A Nanobody Against a Muconolactone Isomerase Domain Protein, Step by Step

How does one protein hold a surface that is greasy and charged at once? Our target, a muconolactone isomerase domain-containing protein from Streptomyces, poses that problem. Its site offers oily side chains, among them Ile24, Val28, Leu32 and Ile83, but also acidic Glu21 and Glu31, basic Arg54, and His49. A binder must cover the oil without leaving the charges unanswered.

The target sequence: MSQPPKTSVLAVFATTPHTTEDDIAKVVGAELAHVKELVDAGVIDRGYHRTDRRGAVLLVNAETTDAAKEILDDLPAVKAGVIELASIIPLVPLPLPQG

The binder is a nanobody, which makes its contacts here through three loops, CDR1 to CDR3. Residues are numbered sequentially along each chain shown.

The starting design, our first parent: QVQLVESGGGSVQAGGSLRLSCAASGNIDIIYIMGWFRQAPGKEREGVAALNTILGSTYYADSVKGRFTVSLDNAKNTVYLQMNSLKPEDTALYYCAASSDYFIPITIDPSDYNYWGQGTQVTVSA

Backbone model:
Amino acid sequence: MSQPPKTSVLAVFATTPHTTEDDIAKVVGAELAHVKELVDAGVIDRGYHRTDRRGAVLLVNAETTDAAKEILDDLPAVKAGVIELASIIPLVPLPLPQG
Amino acid sequence: QVQLVESGGGSVQAGGSLRLSCAASGNIDIIYIMGWFRQAPGKEREGVAALNTILGSTYYADSVKGRFTVSLDNAKNTVYLQMNSLKPEDTALYYCAASSDYFIPITIDPSDYNYWGQGTQVTVSA
């Protein structure tokens, strides 16, 4: 019997249209501290910069998109209106061939 | 507030080396990217090198790759630019800059930097 798939949630963020560098500077300290807590707790598995535009991508250990969104809405940068969630995608692992 | 103070500029013959320093002070916990820029007379400011203070990754303009190295001393909150094999076209006022933008990858685009030093002159004679 296969194990139940481990669920993760891919969250794609973009800076909001009116965000300035000053707006970012005001929240970045709090954002880092909050993100570090989530990483240490195993809630955020991975983070990525985007190269297509200003923003971020987070891989979140959550069972549903609703659960992930609840966690992510609490991010200081989200609460301050500096970033917004552009896309949220539930995932299970894709088996990849090994050599 | 973040303050950036450059040092180490000077005059050198072509083929020589210089090491620039940029000491950061103030609210340094918000600095994610530190970069070096330069501006020659009559030219626009251009990016030279950058370093991500968290990941340690670096990025270089094509014109300096293999000759310049950027590095960070976390204990001193100081970023360095080691400049080797200097050429007359490297002559410029060199600026240290920092970005608090957690939402961009490493960059040498000056518009992504919100803190700037006063600059230090580098002159390379033929």

Structures and outcomes here are all computed, and only experiments could confirm the binding effects. Each step changes the current parent, and a variant predicted to bind better becomes the next parent.

Q: After F103A and S111D, both in CDR3, does the binder bind the target more or less avidly?

A: Less avidly, by prediction, so the parent stays. In the parent, Phe103 packs against the target's Thr15, Ile24, Gly55, Ala77, Val82 and Ile83, and its backbone hydrogen-bonds with that of Gly55. Ser111 only grazes Glu21. The variant's own contacts can't be modelled reliably. Ala103 offers far less oily surface, which may matter, but Asp111 changed too, so the blame can't be assigned.

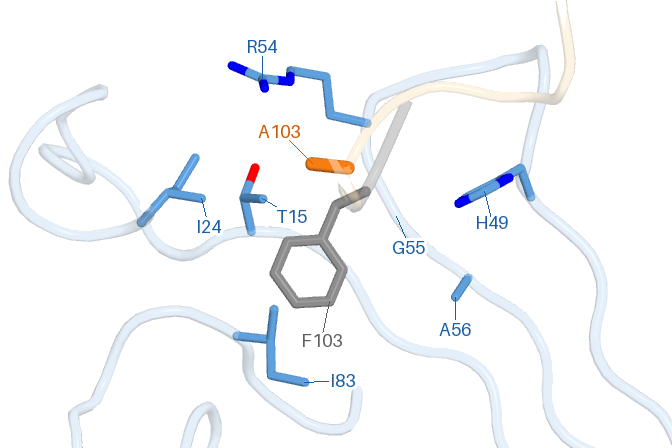
F103A, with the old side chain in gray, the new one in orange and target residues, including Ile24, Gly55 and Ile83, in blue. The close-ups each come from a single predicted structure, whose polar contacts are dashed; some don't hold up in repeat predictions, and the text doesn't count them.

Q: Claim: the S111F, Y113K variant and the parent bind the target about equally. True or false?

A: False; the variant is predicted to bind worse, and the parent is kept. Ser111 and Tyr113, both in CDR3, each make only slight contact with the target's Glu21. A lysine might be expected to welcome that acid, yet the prediction goes the other way. With no dependable pose for the new side chains, the contacts don't explain why.

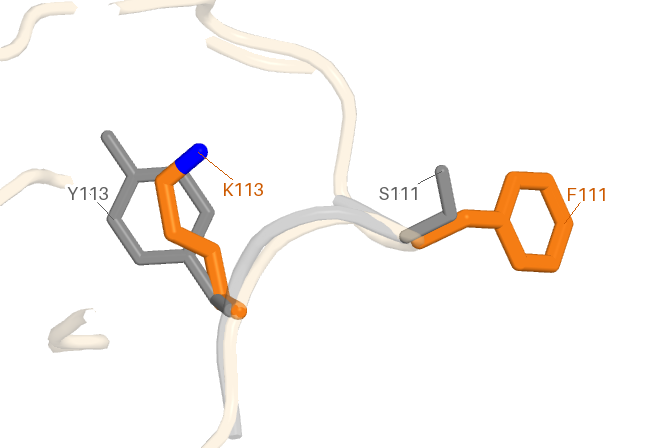
S111F and Y113K laid onto the parent's pose, with no target residue close enough to be drawn.

Q: How does F103H, a substitution made alone, alter the way the binder recognises the target?

A: Recognition worsens, according to the model, and Phe103 remains. That phenylalanine sits among Ile24, Ala77, Val82 and Ile83 of the target. Histidine keeps a ring, but a smaller and more polar one, which probably suits oily neighbours less well. Its actual contacts are uncertain.

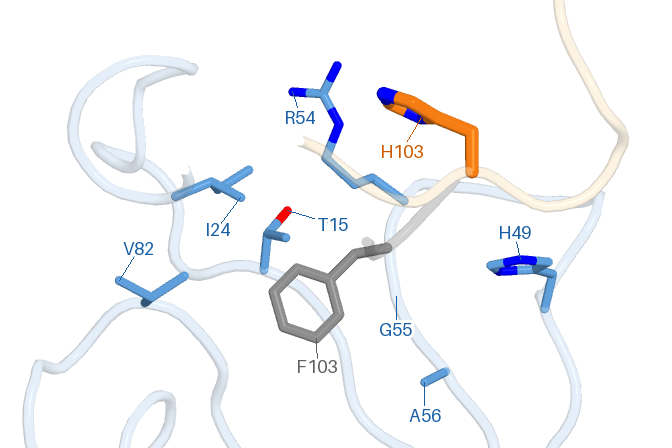
F103H laid onto the parent's pose, near the target's Thr15, Ile24, His49, Arg54 and Val82.

Q: After F103N, again alone, does the binder bind the target more or less avidly?

A: Less avidly, the prediction says, and the parent is unchanged. The same oily contacts are at stake. Asparagine is small, polar and has no ring, so it is likely a poor replacement for phenylalanine's broad surface, though no trustworthy pose shows where it settles.

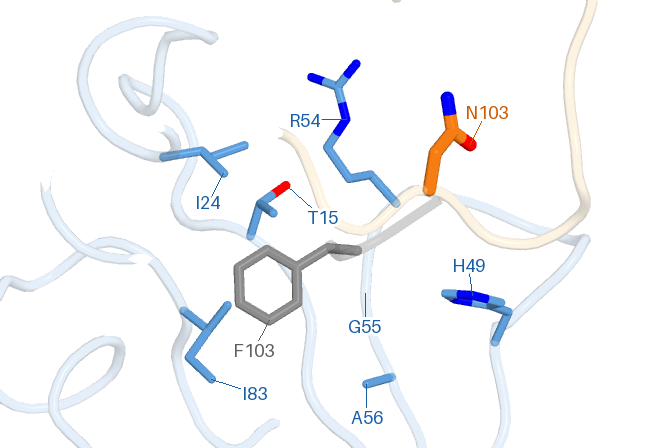
F103N laid onto the parent's pose, near the target's Ile24, Arg54, Gly55 and Ile83.

Q: Claim: the S100A, N114S variant and the parent bind the target about equally. True or false?

A: False; the variant is predicted to bind better, and it becomes the parent, carrying both substitutions forward. In CDR3, Ser100 packs on the target's Ala25; Ala100 still does, and its backbone now hydrogen-bonds to Glu21. Asn114 packs on Glu21, whereas Ser114 hydrogen-bonds to it. Asp101 loses its packing on Arg54 but keeps the salt bridge. Better-satisfied Glu21 may explain the gain, though the two substitutions can't be separated.

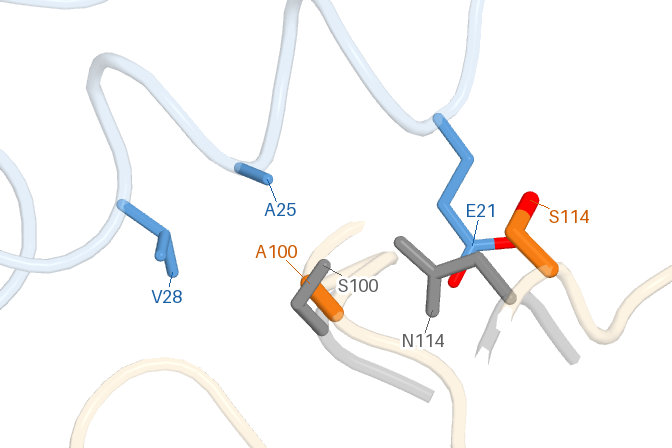
S100A and N114S beside the target's Glu21, Ala25 and Val28.

Q: How do I30F, in CDR1, and D101Y, in CDR3, alter the way the binder recognises the target?

A: Recognition worsens greatly in the model, so neither is adopted. Ile30 packs on the target's Val28, and Asp101 forms a salt bridge with Arg54. Tyrosine has no negative charge to offer that arginine, a likely part of the loss. Still, Phe30 arrived at the same time, and neither new side chain is placed with confidence.

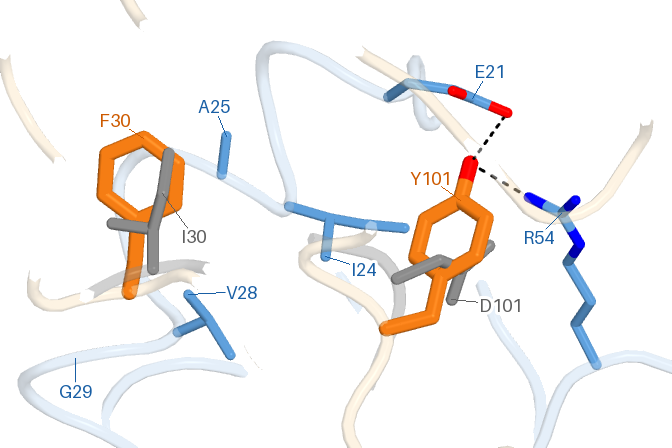
I30F and D101Y, near the target's Glu21, Ala25, Val28 and Arg54.

Q: After Y102L and F103K, neighbours in CDR3, does the binder bind the target more or less avidly?

A: Far less avidly, by prediction, and the parent holds. Tyr102 packs on the target's Val28, Glu31 and Leu32; Phe103 packs on Thr15, Ile24, Gly55 and Ile83. Lysine brings a positive charge to a largely oily setting, which probably hurts. But Leu102 came with it, and the variant's pose is unclear.

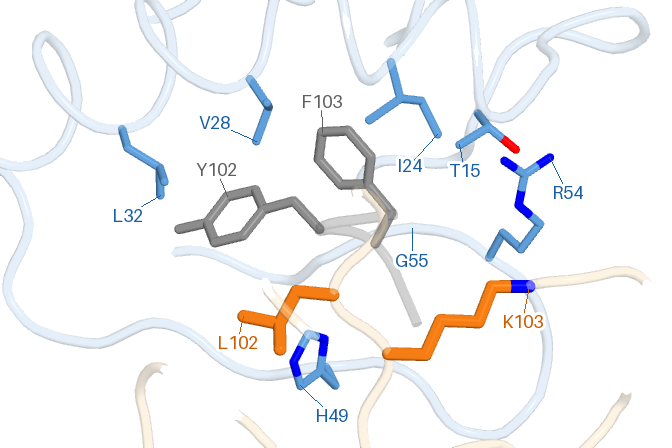
Y102L and F103K laid onto the parent's pose, near the target's Ile24, Val28, Leu32 and Arg54.

Q: Claim: the S99D, F103Y variant and the parent bind the target about equally. True or false?

A: False; the variant is expected to bind worse, and the parent stands. Ser99, in CDR3, hydrogen-bonds to the target's Glu21. Aspartate would set a negative charge near another negative charge, a plausible source of repulsion. The pair doesn't tell us what Tyr103 does by itself, and neither new residue has a dependable pose.

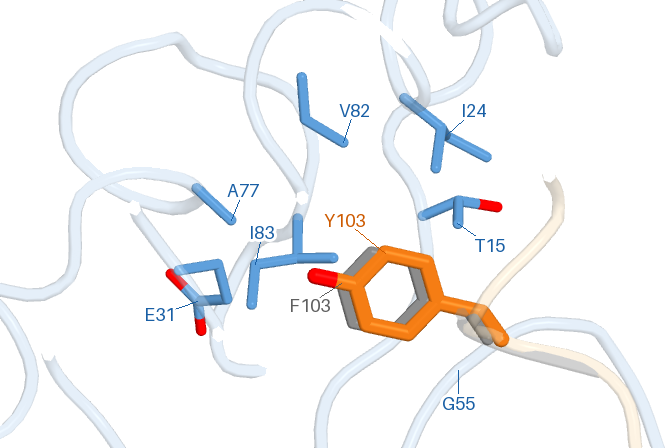
F103Y, near the target's Thr15, Ile24, Gly55, Val82 and Ile83.

Q: How do F103K and I104L, both in CDR3, alter the way the binder recognises the target?

A: Recognition worsens greatly, the model suggests, and both are dropped. Ile104 packs on the target's Arg54, and its backbone hydrogen-bonds to His49. Leucine is as oily as isoleucine, so the charged Lys103 looks the likelier culprit, but only as an inference: the two were changed together and their new contacts are unresolved.

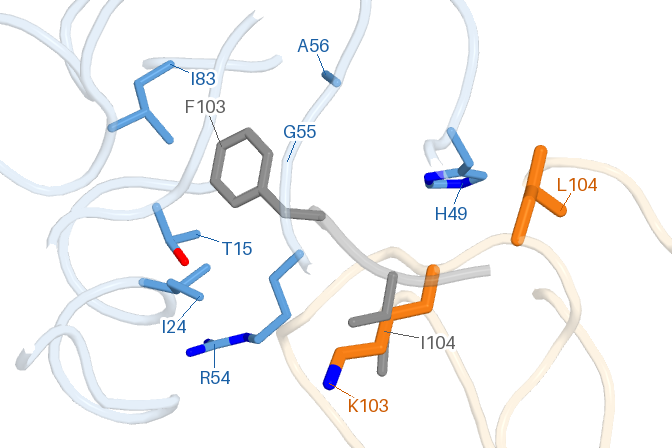
F103K and I104L laid onto the parent's pose, near the target's Ile24, His49, Arg54 and Ile83.

Q: After F103W and S114N, does the binder bind the target more or less avidly?

A: Less avidly, as predicted, leaving the parent in place. Tryptophan is oily and aromatic, but larger than phenylalanine, and may be too bulky here. Meanwhile Ser114, which hydrogen-bonds to the target's Glu21, reverts to asparagine. Either change could contribute, and no reliable pose decides between them.

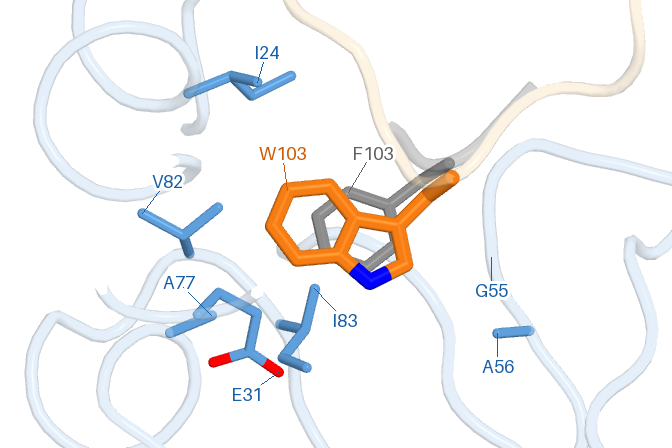
F103W, near the target's Ile24, Gly55, Ala77, Val82 and Ile83.

Q: Claim: the F103T variant and the parent bind the target about equally. True or false?

A: False; the variant is predicted to bind worse, so Phe103 stays. This time the new contacts are visible. Thr103 packs only on the target's Thr15 and hydrogen-bonds to Arg54, losing Ile24, Gly55 and Ile83. Tyr32 and Ile54 gain packing on Leu32, while Tyr102 trades Leu32 for Ile24. Those gains apparently don't repay the oily surface lost with the ring.

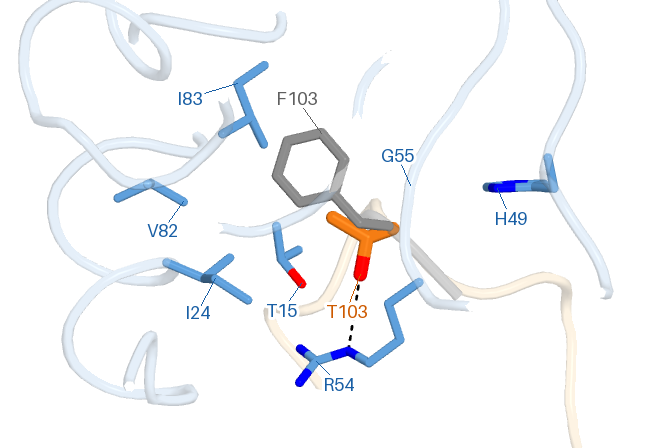
F103T, near the target's Thr15, Ile24, Arg54, Gly55 and Ile83.

Q: How do L55G, in CDR2, and F103Y, in CDR3, alter the way the binder recognises the target?

A: Recognition improves, by prediction, and both substitutions enter the new parent. Yet the listed contacts don't explain it. Tyr103 packs on the same Thr15, Ile24, Gly55 and Ile83 as Phe103 did, with the same backbone hydrogen bond to Gly55, and residue 55 of the binder has no steady target contact before or after. We learn that tyrosine is tolerated at 103, not which substitution helps.

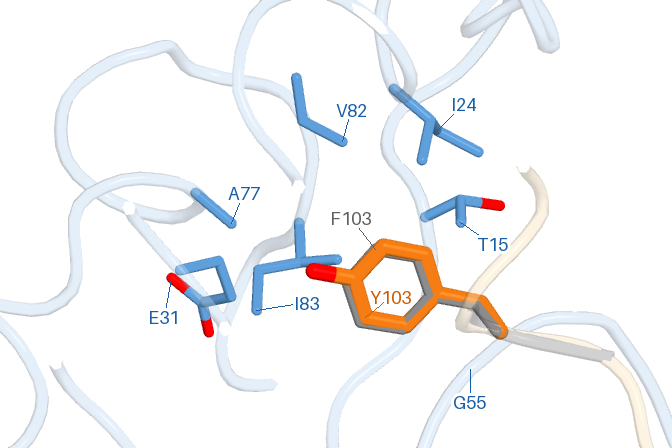
F103Y, near the target's Thr15, Ile24, Glu31, Gly55 and Ile83.

Q: After Y103G, made alone, does the binder bind the target more or less avidly?

A: Far less avidly, the model predicts, and the parent keeps Tyr103. Glycine has no side chain to pack on the target's Thr15, Ile24 and Ile83, which probably accounts for much of the loss. Its remaining contacts can't be placed with confidence.

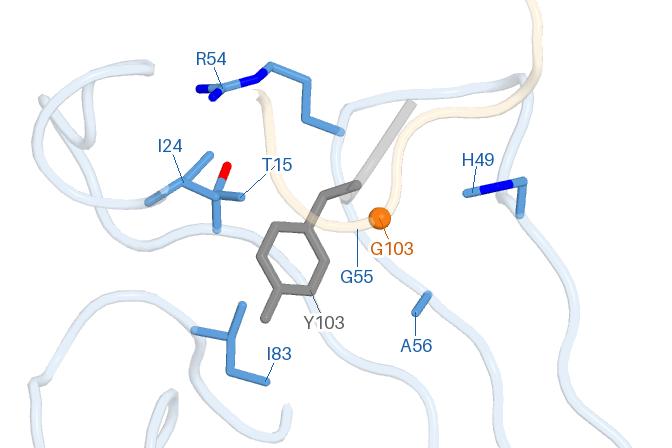
Y103G laid onto the parent's pose, near the target's Thr15, Ile24, Gly55 and Ile83.

Q: Claim: the D101E variant and the parent bind the target about equally. True or false?

A: False; the variant is predicted to bind worse, and Asp101 remains. Charge isn't the issue, since Glu101 keeps the salt bridge with the target's Arg54. What disappears is packing on Ile24. The longer acid seems to fit less well, even with the same charge.

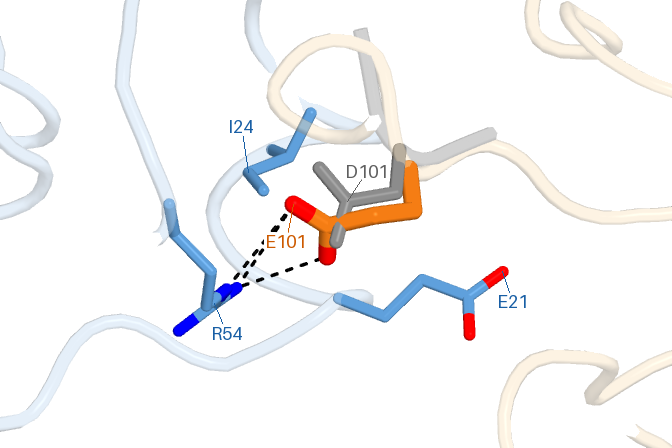
D101E, near the target's Glu21, Ile24 and Arg54.

Q: How does Y102M, a single substitution in CDR3, alter the way the binder recognises the target?

A: Recognition improves, according to the prediction, and Met102 joins the parent. Tyr102 packs on the target's Val28, Glu31 and Leu32. Met102 keeps all three, adds Ile24, and its backbone hydrogen-bonds to His49. Tyr32 and Ile54 also gain packing on Leu32, and Tyr103 on Arg54. A flexible, oily side chain plausibly suits this helix surface.

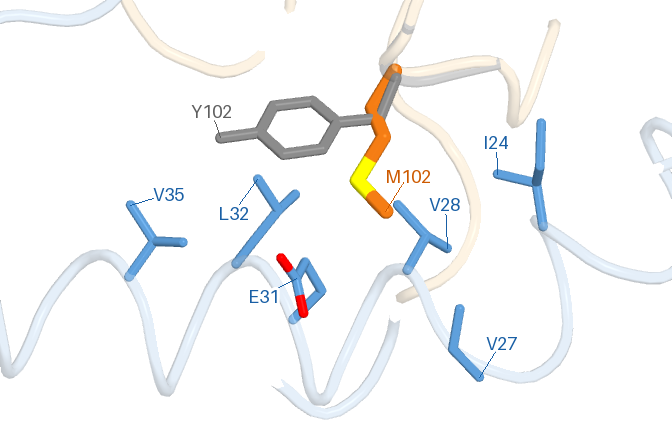
Y102M, near the target's Ile24, Val28, Glu31 and Leu32.

Q: After N52Y, in CDR2, and M102F, in CDR3, does the binder bind the target more or less avidly?

A: Less avidly, it is predicted, so the parent keeps Asn52 and Met102. Tyr52 does gain packing on the target's His49, which Asn52 only brushes. But Phe102 loses Ile24 and the backbone hydrogen bond to His49, while Ile30 loses Ala25 and Tyr32 loses Leu32. Those losses seem to outweigh the gain, though the two substitutions remain entangled.

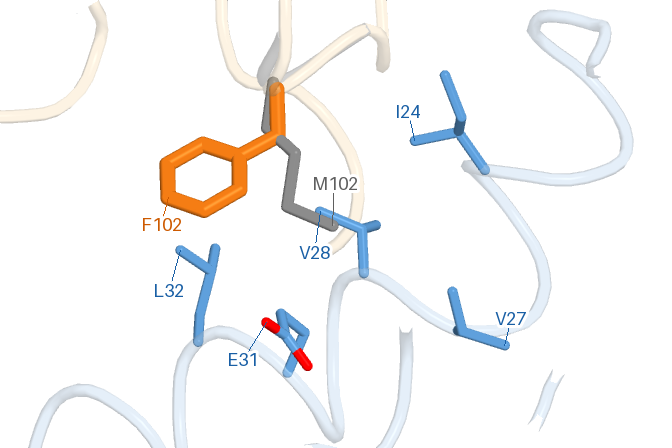
M102F, near the target's Ile24, Val27, Val28, Glu31 and Leu32.

The best design, then, is the parent carrying L55G, S100A, Y102M, F103Y and N114S, predicted to bind far better than the starting design.

The final sequence: QVQLVESGGGSVQAGGSLRLSCAASGNIDIIYIMGWFRQAPGKEREGVAALNTIGGSTYYADSVKGRFTVSLDNAKNTVYLQMNSLKPEDTALYYCAASADMYIPITIDPSDYSYWGQGTQVTVSA

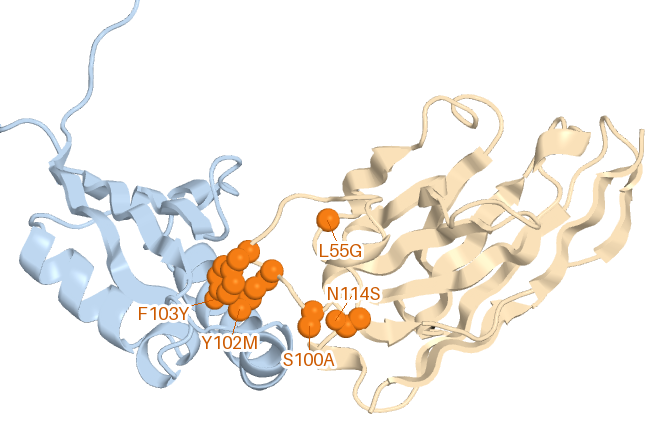
The whole final complex, with the target in pale blue, the binder in pale orange and the side chains that differ from the start as orange spheres.

What does this target want from a binder? The predictions favor a CDR3 that carries most of the interface. Position 103 wants a phenylalanine or tyrosine ring against Thr15, Ile24, Gly55 and Ile83. Histidine, asparagine, threonine and glycine each fare worse there alone; alanine, lysine and tryptophan do so only in company, so their case is less certain. Position 102 favors methionine over tyrosine against Ile24, Val28 and Leu32; leucine and phenylalanine were tried only in losing pairs. Position 101 wants aspartate for Arg54, and even glutamate is predicted to be worse. Around Glu21, small residues at 99, 100 and 114 look suitable, and an added acid at 99 or 111 is best avoided, though each was tested only alongside another change. Ile30, Tyr32 and Ile54 add oily support on the helix, while Ile104 and Pro105 meet His49. Cover the oil, answer the charges, and keep that ring.